Mutations at the interface between a nanobody and a MarR family regulator

The target was a MarR family winged helix-turn-helix transcriptional regulator from Pseudonocardiaceae, possibly a single domain of it: MSTHSAATAVELGEHLGVTKQAAVQLVDELDRRGYVERRPHPHDRRSRLVALTPRGWQCIHRVVEAWTEIEQEWARLIGTQRLRDLHDDLATLTDHTADGRRVPLRPVW

The starting binder was a nanobody (VHH): QVQLVESGGGLVQAGGSLRLSCAASGIKSSIFLMAWYRQDPGKQRALVARILSVGLADYDDSVKGRFTISRDNAKNTVHLQMNSLKPEDTAVYYCNAVGDLGFRQYWGQGTQVTVSS

Predicted complex (target, then binder):
Amino acid sequence: MSTHSAATAVELGEHLGVTKQAAVQLVDELDRRGYVERRPHPHDRRSRLVALTPRGWQCIHRVVEAWTEIEQEWARLIGTQRLRDLHDDLATLTDHTADGRRVPLRPVW
Amino acid sequence: QVQLVESGGGLVQAGGSLRLSCAASGIKSSIFLMAWYRQDPGKQRALVARILSVGLADYDDSVKGRFTISRDNAKNTVHLQMNSLKPEDTAVYYCNAVGDLGFRQYWGQGTQVTVSS
């Protein structure tokens, strides 16, 4: 494995805004399904780094492709400019809710 | 308006190092994925390295062990530390960002990296 940038489960939990316990459970499930793997931490032997497997990166690719297809379909329905305007409006509403900070958006499904 | 601005390219001797930087501005959503691609004349752009907002990264086999990608989420910047450069690394390097909202892709204008023998 030649991944040079990875994170501990605790760091992932902090980024996702979930508890350490929830982050560990998520990583365990993703590991069991083959989307992630744990590796020795190069600077701290007591912690493990989480890395995406090739299957995990392929899943990322497929999600981006699926959304691209959805975006193309929506652009055909309402026009490219209106879709861009919709995206801008949603981003503005999200910034307002987060007091100007960027908020990670997750698919509801 | 959305802009991705690359910097840090240039001419370097084989075995040398360069650090590429890319700053993304005007993207209203969080940035899900940032990446570096490179393009040889007459070829399609090829992935060099990519990194998720959570810090997980992946590299093309040809650069593993020599290149390191990193990002600063607060500044929406991504960096590519390129060590042990070879003449075959000569290419135009492009910054890519994928926003969370709609997974829209954004591209920089590219920065030339030239590695001489």

In the starting model, CDR2 lay against the target's N-terminal loop (S5, A6), helical residues L12, H15 and W57, and strand residue L52. CDR1 reached target I60, A91 and R102, while CDR3 met the helices bearing V63 to W67 and H87 to A91. Residues are numbered sequentially along each chain, not by an antibody scheme, and mutations always refer to the binder.

All structures and effects on binding were computed, not measured. Each round was compared with the reference, the best design up to that point.

Round 1. S29G removed the side chain of a CDR1 serine whose backbone hydrogen-bonded to target R102. The mutation was predicted to leave affinity about the same, and the starting design remained the reference. The glycine lost that bond and only grazed target D95, suggesting that the bond contributed little.

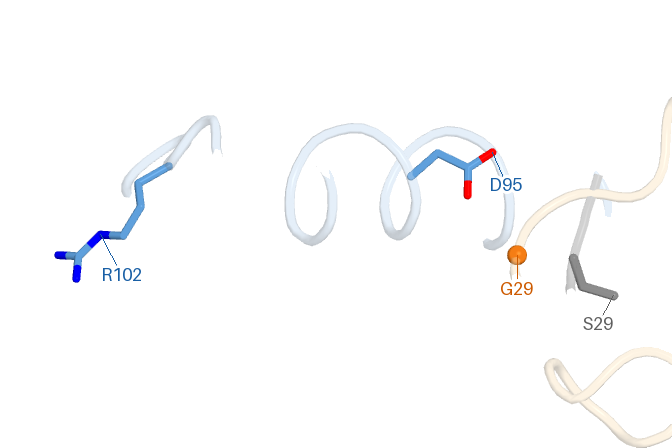
S29G near target D95 and R102, with the old side chain gray, the new one orange and target residues blue. Here and below, any dashes link polar atoms that lie close in one sampled model; only those that persist from model to model count as bonds in the text.

Round 2. L56R put a charged residue in place of a CDR2 leucine that packed on target A6 and L52. The computed verdict was strongly destabilizing for binding. No reliable pose emerged, but a long cation would plausibly be a poor fit for this nonpolar patch.

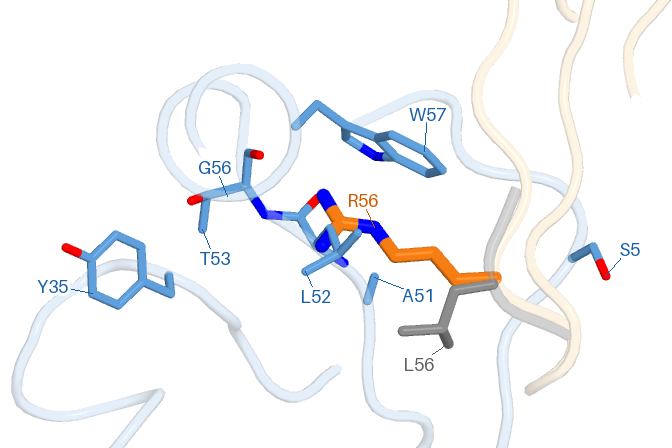
L56R laid onto the earlier design's pose, with target residues including S5, Y35, L52 and W57.

Round 3. G55Y added an aromatic ring at a CDR2 glycine that had only brushed target S5 and A6. In silico, affinity improved greatly, and the variant became the reference. The tyrosine packed on target H4, A6 and H15 and formed a backbone-to-backbone hydrogen bond with A6. The pose shifted: binder I51 and S70 gained target S5 and binder L56 gained target V50, while some contacts, including the hydrogen bond from binder S53 to target H15, were lost. The ring probably filled vacant space between the target's N-terminal loop and the neighboring helix.

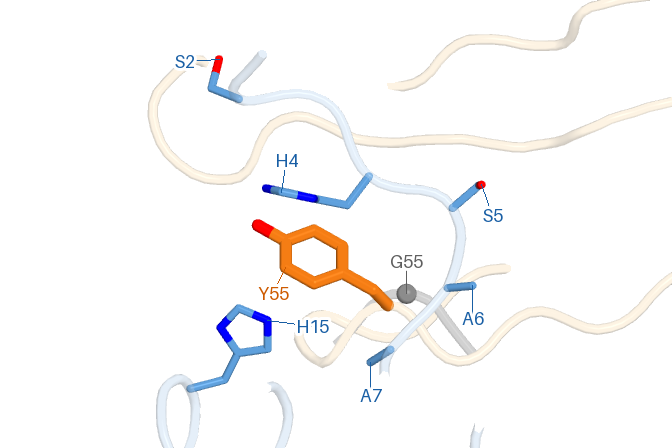
G55Y with target S2, H4, S5, A6, A7 and H15.

Round 4. F32L shrank a CDR1 residue that rested on target I60. It was predicted to reduce affinity sharply. The leucine made no stable contact with the target, and binder V54 lost target L12. Hydrophobicity alone seemed insufficient, with the ring's reach needed to meet I60.

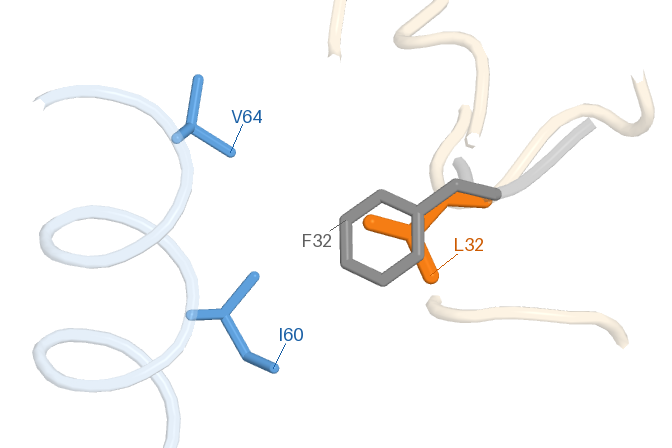
F32L with target I60 and V64.

Round 5. K28H replaced a CDR1 lysine that packed on target A91. The model judged the variant strongly destabilizing for binding. The histidine made only glancing contact with target D95. A short, mostly neutral ring may have been a poor substitute for a flexible cation near target D88 and D95.

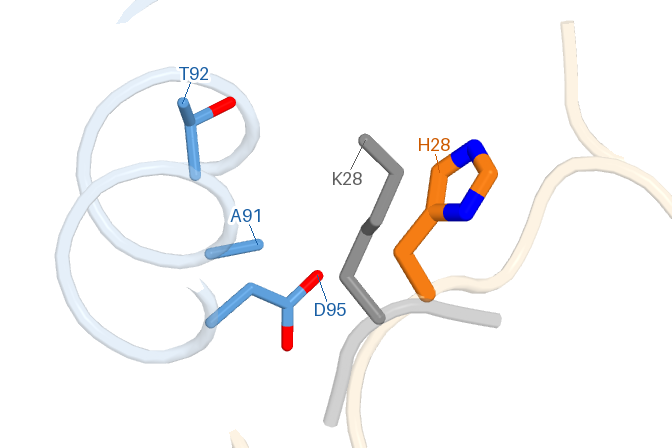
K28H with target A91, T92 and D95.

Round 6. K28N exchanged the same lysine, which lay against target A91, for a small amide. Computed affinity fell far below that of the reference. The asparagine still packed on A91 and its backbone hydrogen-bonded to target R102, although binder D72 lost target S2. Touching A91 was evidently not enough, and both substitutions pointed to lysine's length or charge.

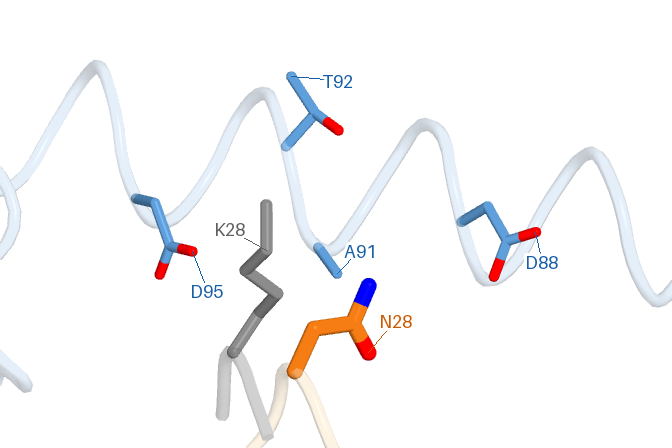
K28N with target D88, A91, T92 and D95.

Round 7. G102Y placed a large side chain at a CDR3 glycine that skimmed target W67, E71 and H87. The prediction was a large loss of affinity. The tyrosine packed on target W67 and L90, but across the interface binder I51 and S70 lost target S5, and binder V54 lost target L12. Accommodating this particular side chain may have unsettled the CDR2 end of the interface.

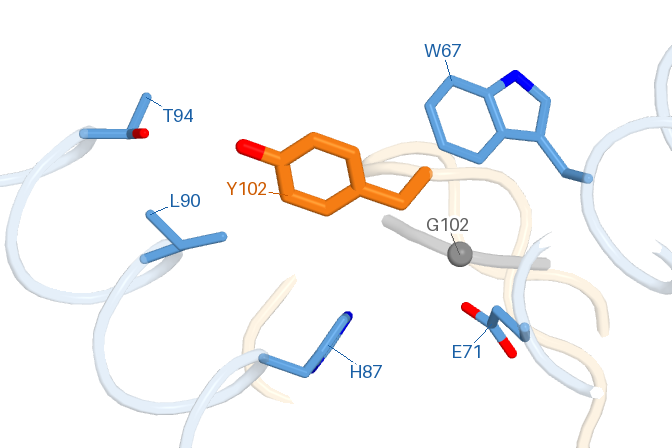
G102Y with target W67, E71, H87, L90 and T94.

Round 8. L52F enlarged a CDR2 leucine that sat against target W57 and I60. The modelled effect on binding was severely destabilizing. The complex could not be placed with confidence, so crowding by the rigid ring remained only a possible explanation.

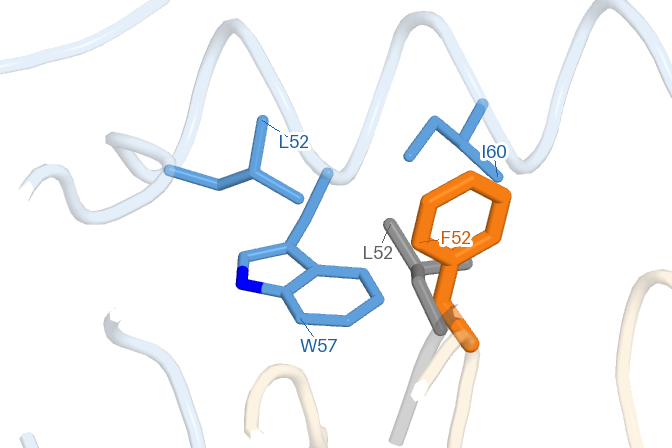
L52F with target L52, W57 and I60.

Round 9. V54R introduced a long cation at a CDR2 valine that packed on target L12. In silico, affinity declined steeply relative to the reference. The arginine scarcely met target H4, and the pose moved, separating binder Y55 from H4 and binder I51 from target S5. A compact nonpolar group was probably a better partner for L12.

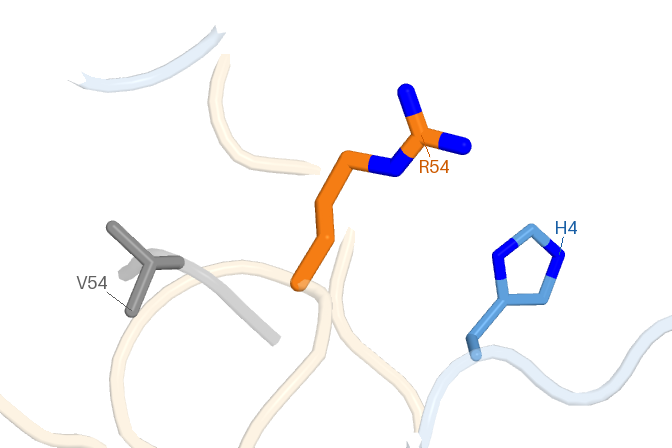
V54R with target H4, the old binder laid onto the new pose.

Round 10. D58N neutralized a CDR2 aspartate that lay against target W57. It was predicted to weaken binding greatly. The asparagine kept that contact, yet the pose shifted, and binder V54 and Y55 lost target L12 and H4, respectively. Since the two side chains are similar in shape, the carboxylate may have helped position the loop.

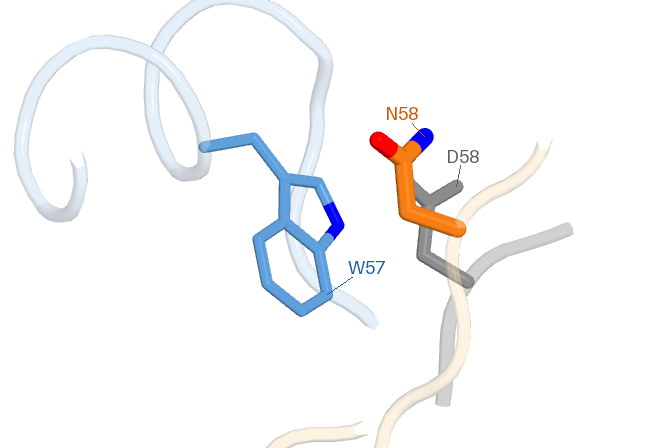
D58N with target W57.

Round 11. R50K kept the positive charge of a CDR2 arginine that packed on target W57. The calculation classed it as strongly destabilizing for binding. The lysine still reached W57, but in an altered pose that again cost the contacts of binder V54 with target L12 and binder Y55 with target H4. Arginine's flat guanidinium group, which can stack on aromatic rings, may have mattered more than charge alone.

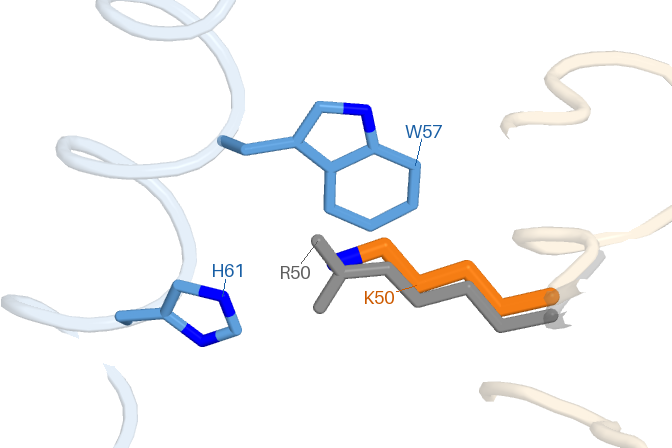
R50K with target W57 and H61.

Round 12. L101E put an acid in place of a CDR3 leucine nestled against target H87, L90 and A91. Modelled affinity dropped far below that of the reference. The glutamate retained only a faint contact with H87, and binder K28 lost target A91. A carboxylate was probably unwelcome on this largely nonpolar helix face, close to target D88.

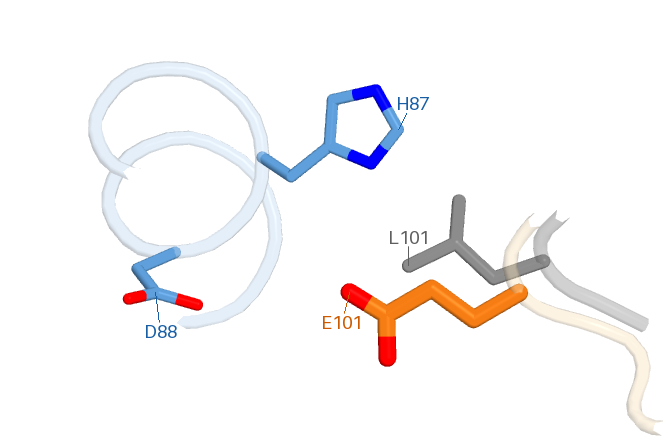
L101E with target H87 and D88, the old binder laid onto the new pose.

Round 13. A57P changed a CDR2 alanine that lightly touched target S5 and W57. The mutation was predicted to boost affinity, and it joined G55Y in the new reference. The proline itself only grazed target S5, A6 and W57, while binder L33 gained packing on W57. With so little direct contact, the benefit may have come from restraining the backbone in a suitable shape.

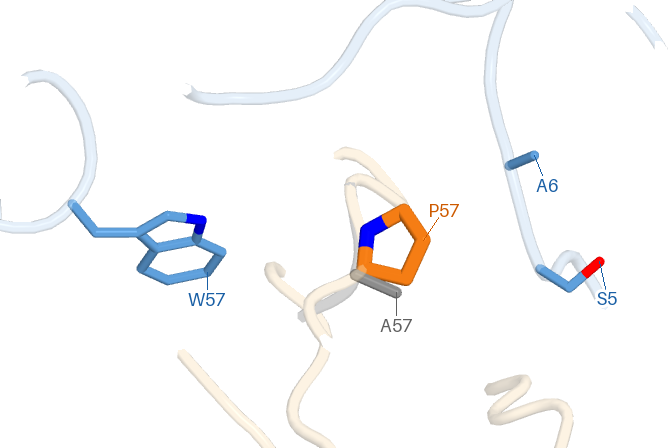
A57P with target S5, A6 and W57.

Round 14. D58V substituted a branched, nonpolar residue for the aspartate beside target W57. The computed verdict was heavily destabilizing for binding. The valine also packed on W57, so the contacts did not explain the loss, although the carboxylate was absent here as in D58N.

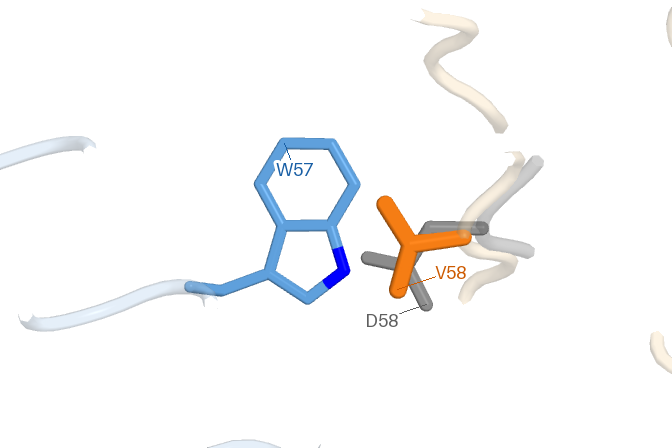
D58V with target W57.

Round 15. D58M tried a longer, flexible side chain at the same contact with target W57. In silico, affinity was far poorer than that of the reference, and no dependable pose was found. Taken together, the substitutions here suggested a need for aspartate's charge or hydrogen bonding that packing could not replace.

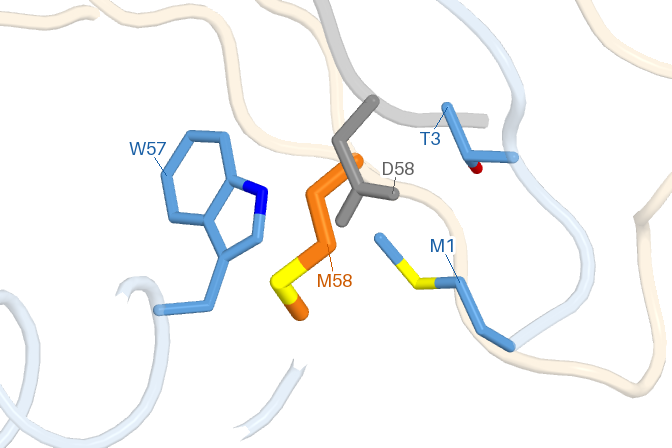
D58M with target M1, T3 and W57.

Round 16. P57Q replaced the proline, which brushed target S5, A6 and W57, with a flexible polar residue. It was predicted to reduce affinity drastically, and the model gave no trustworthy pose. Because alanine had been tolerated, lost rigidity was unlikely to be the whole reason, and the position may also have required a compact side chain.

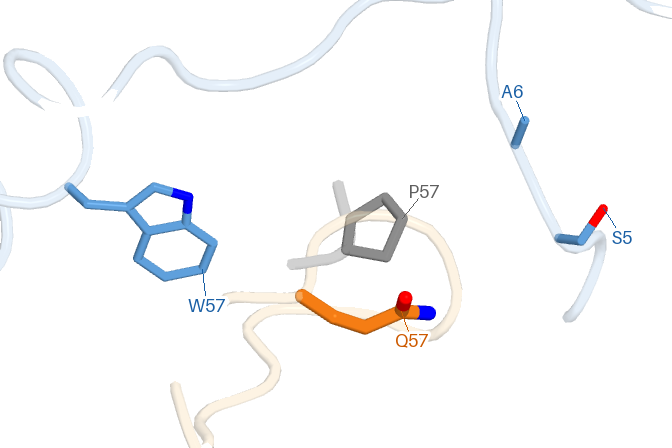
P57Q with target S5, A6 and W57.

Round 17. R50V shortened and neutralized the arginine that lay on target W57. The model found the change strongly destabilizing for binding. The valine still touched W57, but binder L33 lost that tryptophan and binder L52 lost target I60. As with R50K, the arginine appeared to support the surrounding packing in a way its replacement could not.

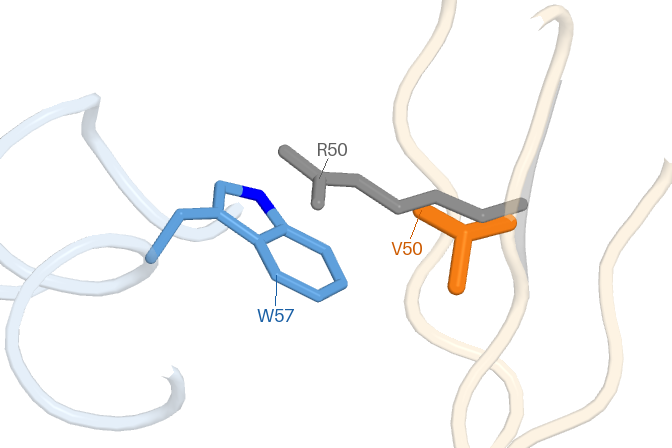
R50V with target W57.

Round 18. G102F placed a phenyl ring at the CDR3 glycine that was in marginal contact with target W67, E71 and H87. Computed affinity improved over the reference, and the mutation was carried forward. The phenylalanine packed on target W67, E71, W74, H87 and L90. Binder L101 gained a backbone hydrogen bond to H87, and binder R104 formed a salt bridge with E71. The ring probably filled a mostly hydrophobic pocket between helices. Tyrosine's hydroxyl may have prevented the same fit in round 7, although that variant also lacked A57P.

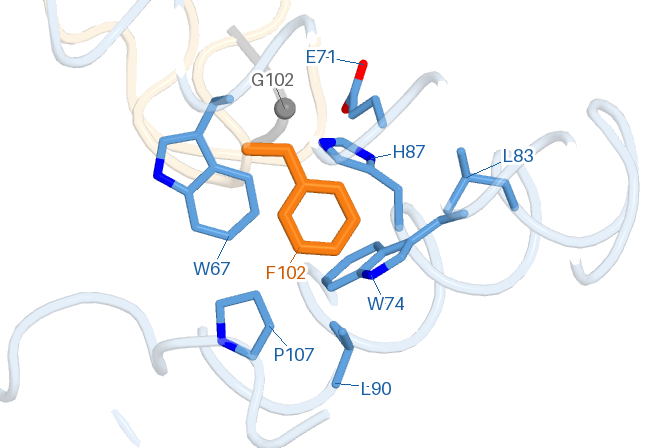
G102F with target residues including W67, E71, W74, H87 and L90.

Round 19. F102K exchanged that ring, seated among target W67, E71, W74, H87 and L90, for a lysine. The mutation was predicted to lower affinity greatly. The lysine lay near the like charge of target R84, and binder L101 lost both its hydrogen bond to H87 and its packing on L90. An emptied pocket and charge repulsion were the likely causes.

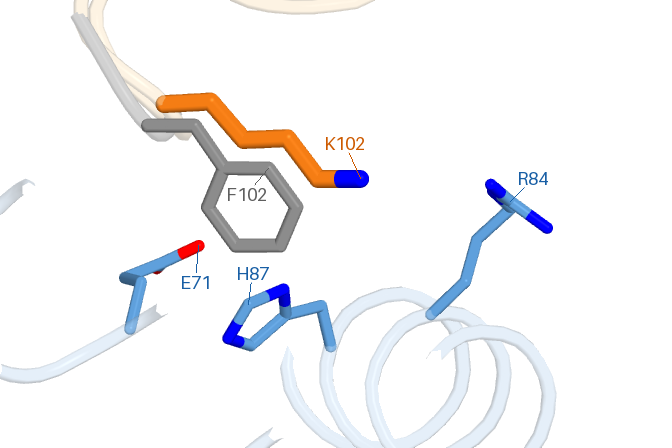
F102K with target E71, R84 and H87, the old binder laid onto the new pose.

The best design was G55Y+A57P+G102F, which had a confidently modelled interface and was predicted to bind far better than the starting nanobody: QVQLVESGGGLVQAGGSLRLSCAASGIKSSIFLMAWYRQDPGKQRALVARILSVYLPDYDDSVKGRFTISRDNAKNTVHLQMNSLKPEDTAVYYCNAVGDLFFRQYWGQGTQVTVSS

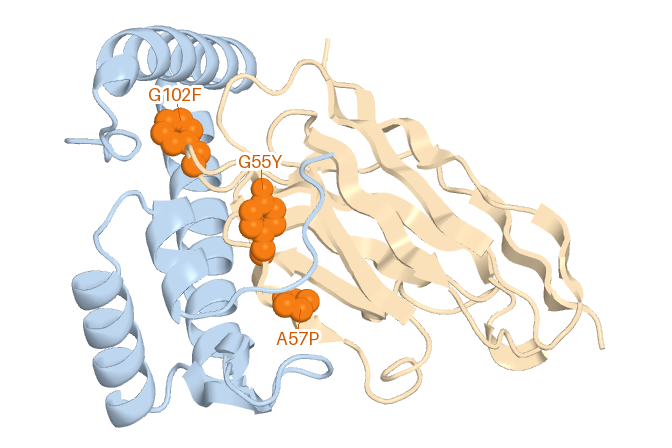
The final complex, with the target pale blue, the binder pale orange and the side chains that differ from the start as orange spheres.

Overall, the predictions favored a binder that engaged both ends of this site with well-fitted, mostly nonpolar side chains. At the CDR2 end, they favored binder Y55 against target H4 and H15, compact V54 against target L12, L56 against target V50 and L52, and proline at binder position 57. At the CDR3 end, they favored binder F102 in the pocket lined by target W67, W74 and L90, and binder L101 against target H87, L90 and A91. Between the ends, target W57 and I60 were best served by binder F32, R50, L52 and D58, and binder K28 was preferred near target D88 and A91.

The changes to avoid, by the same predictions, were charges at binder positions 54, 56, 101 and 102, glutamine at 57, and probably tyrosine at 102. Even conservative substitutions around target W57 and I60 were strongly disfavored. The computed gains all came from positions where glycine or alanine had made only slight contact, whereas every replacement of a side chain already packed against the target was predicted to weaken binding.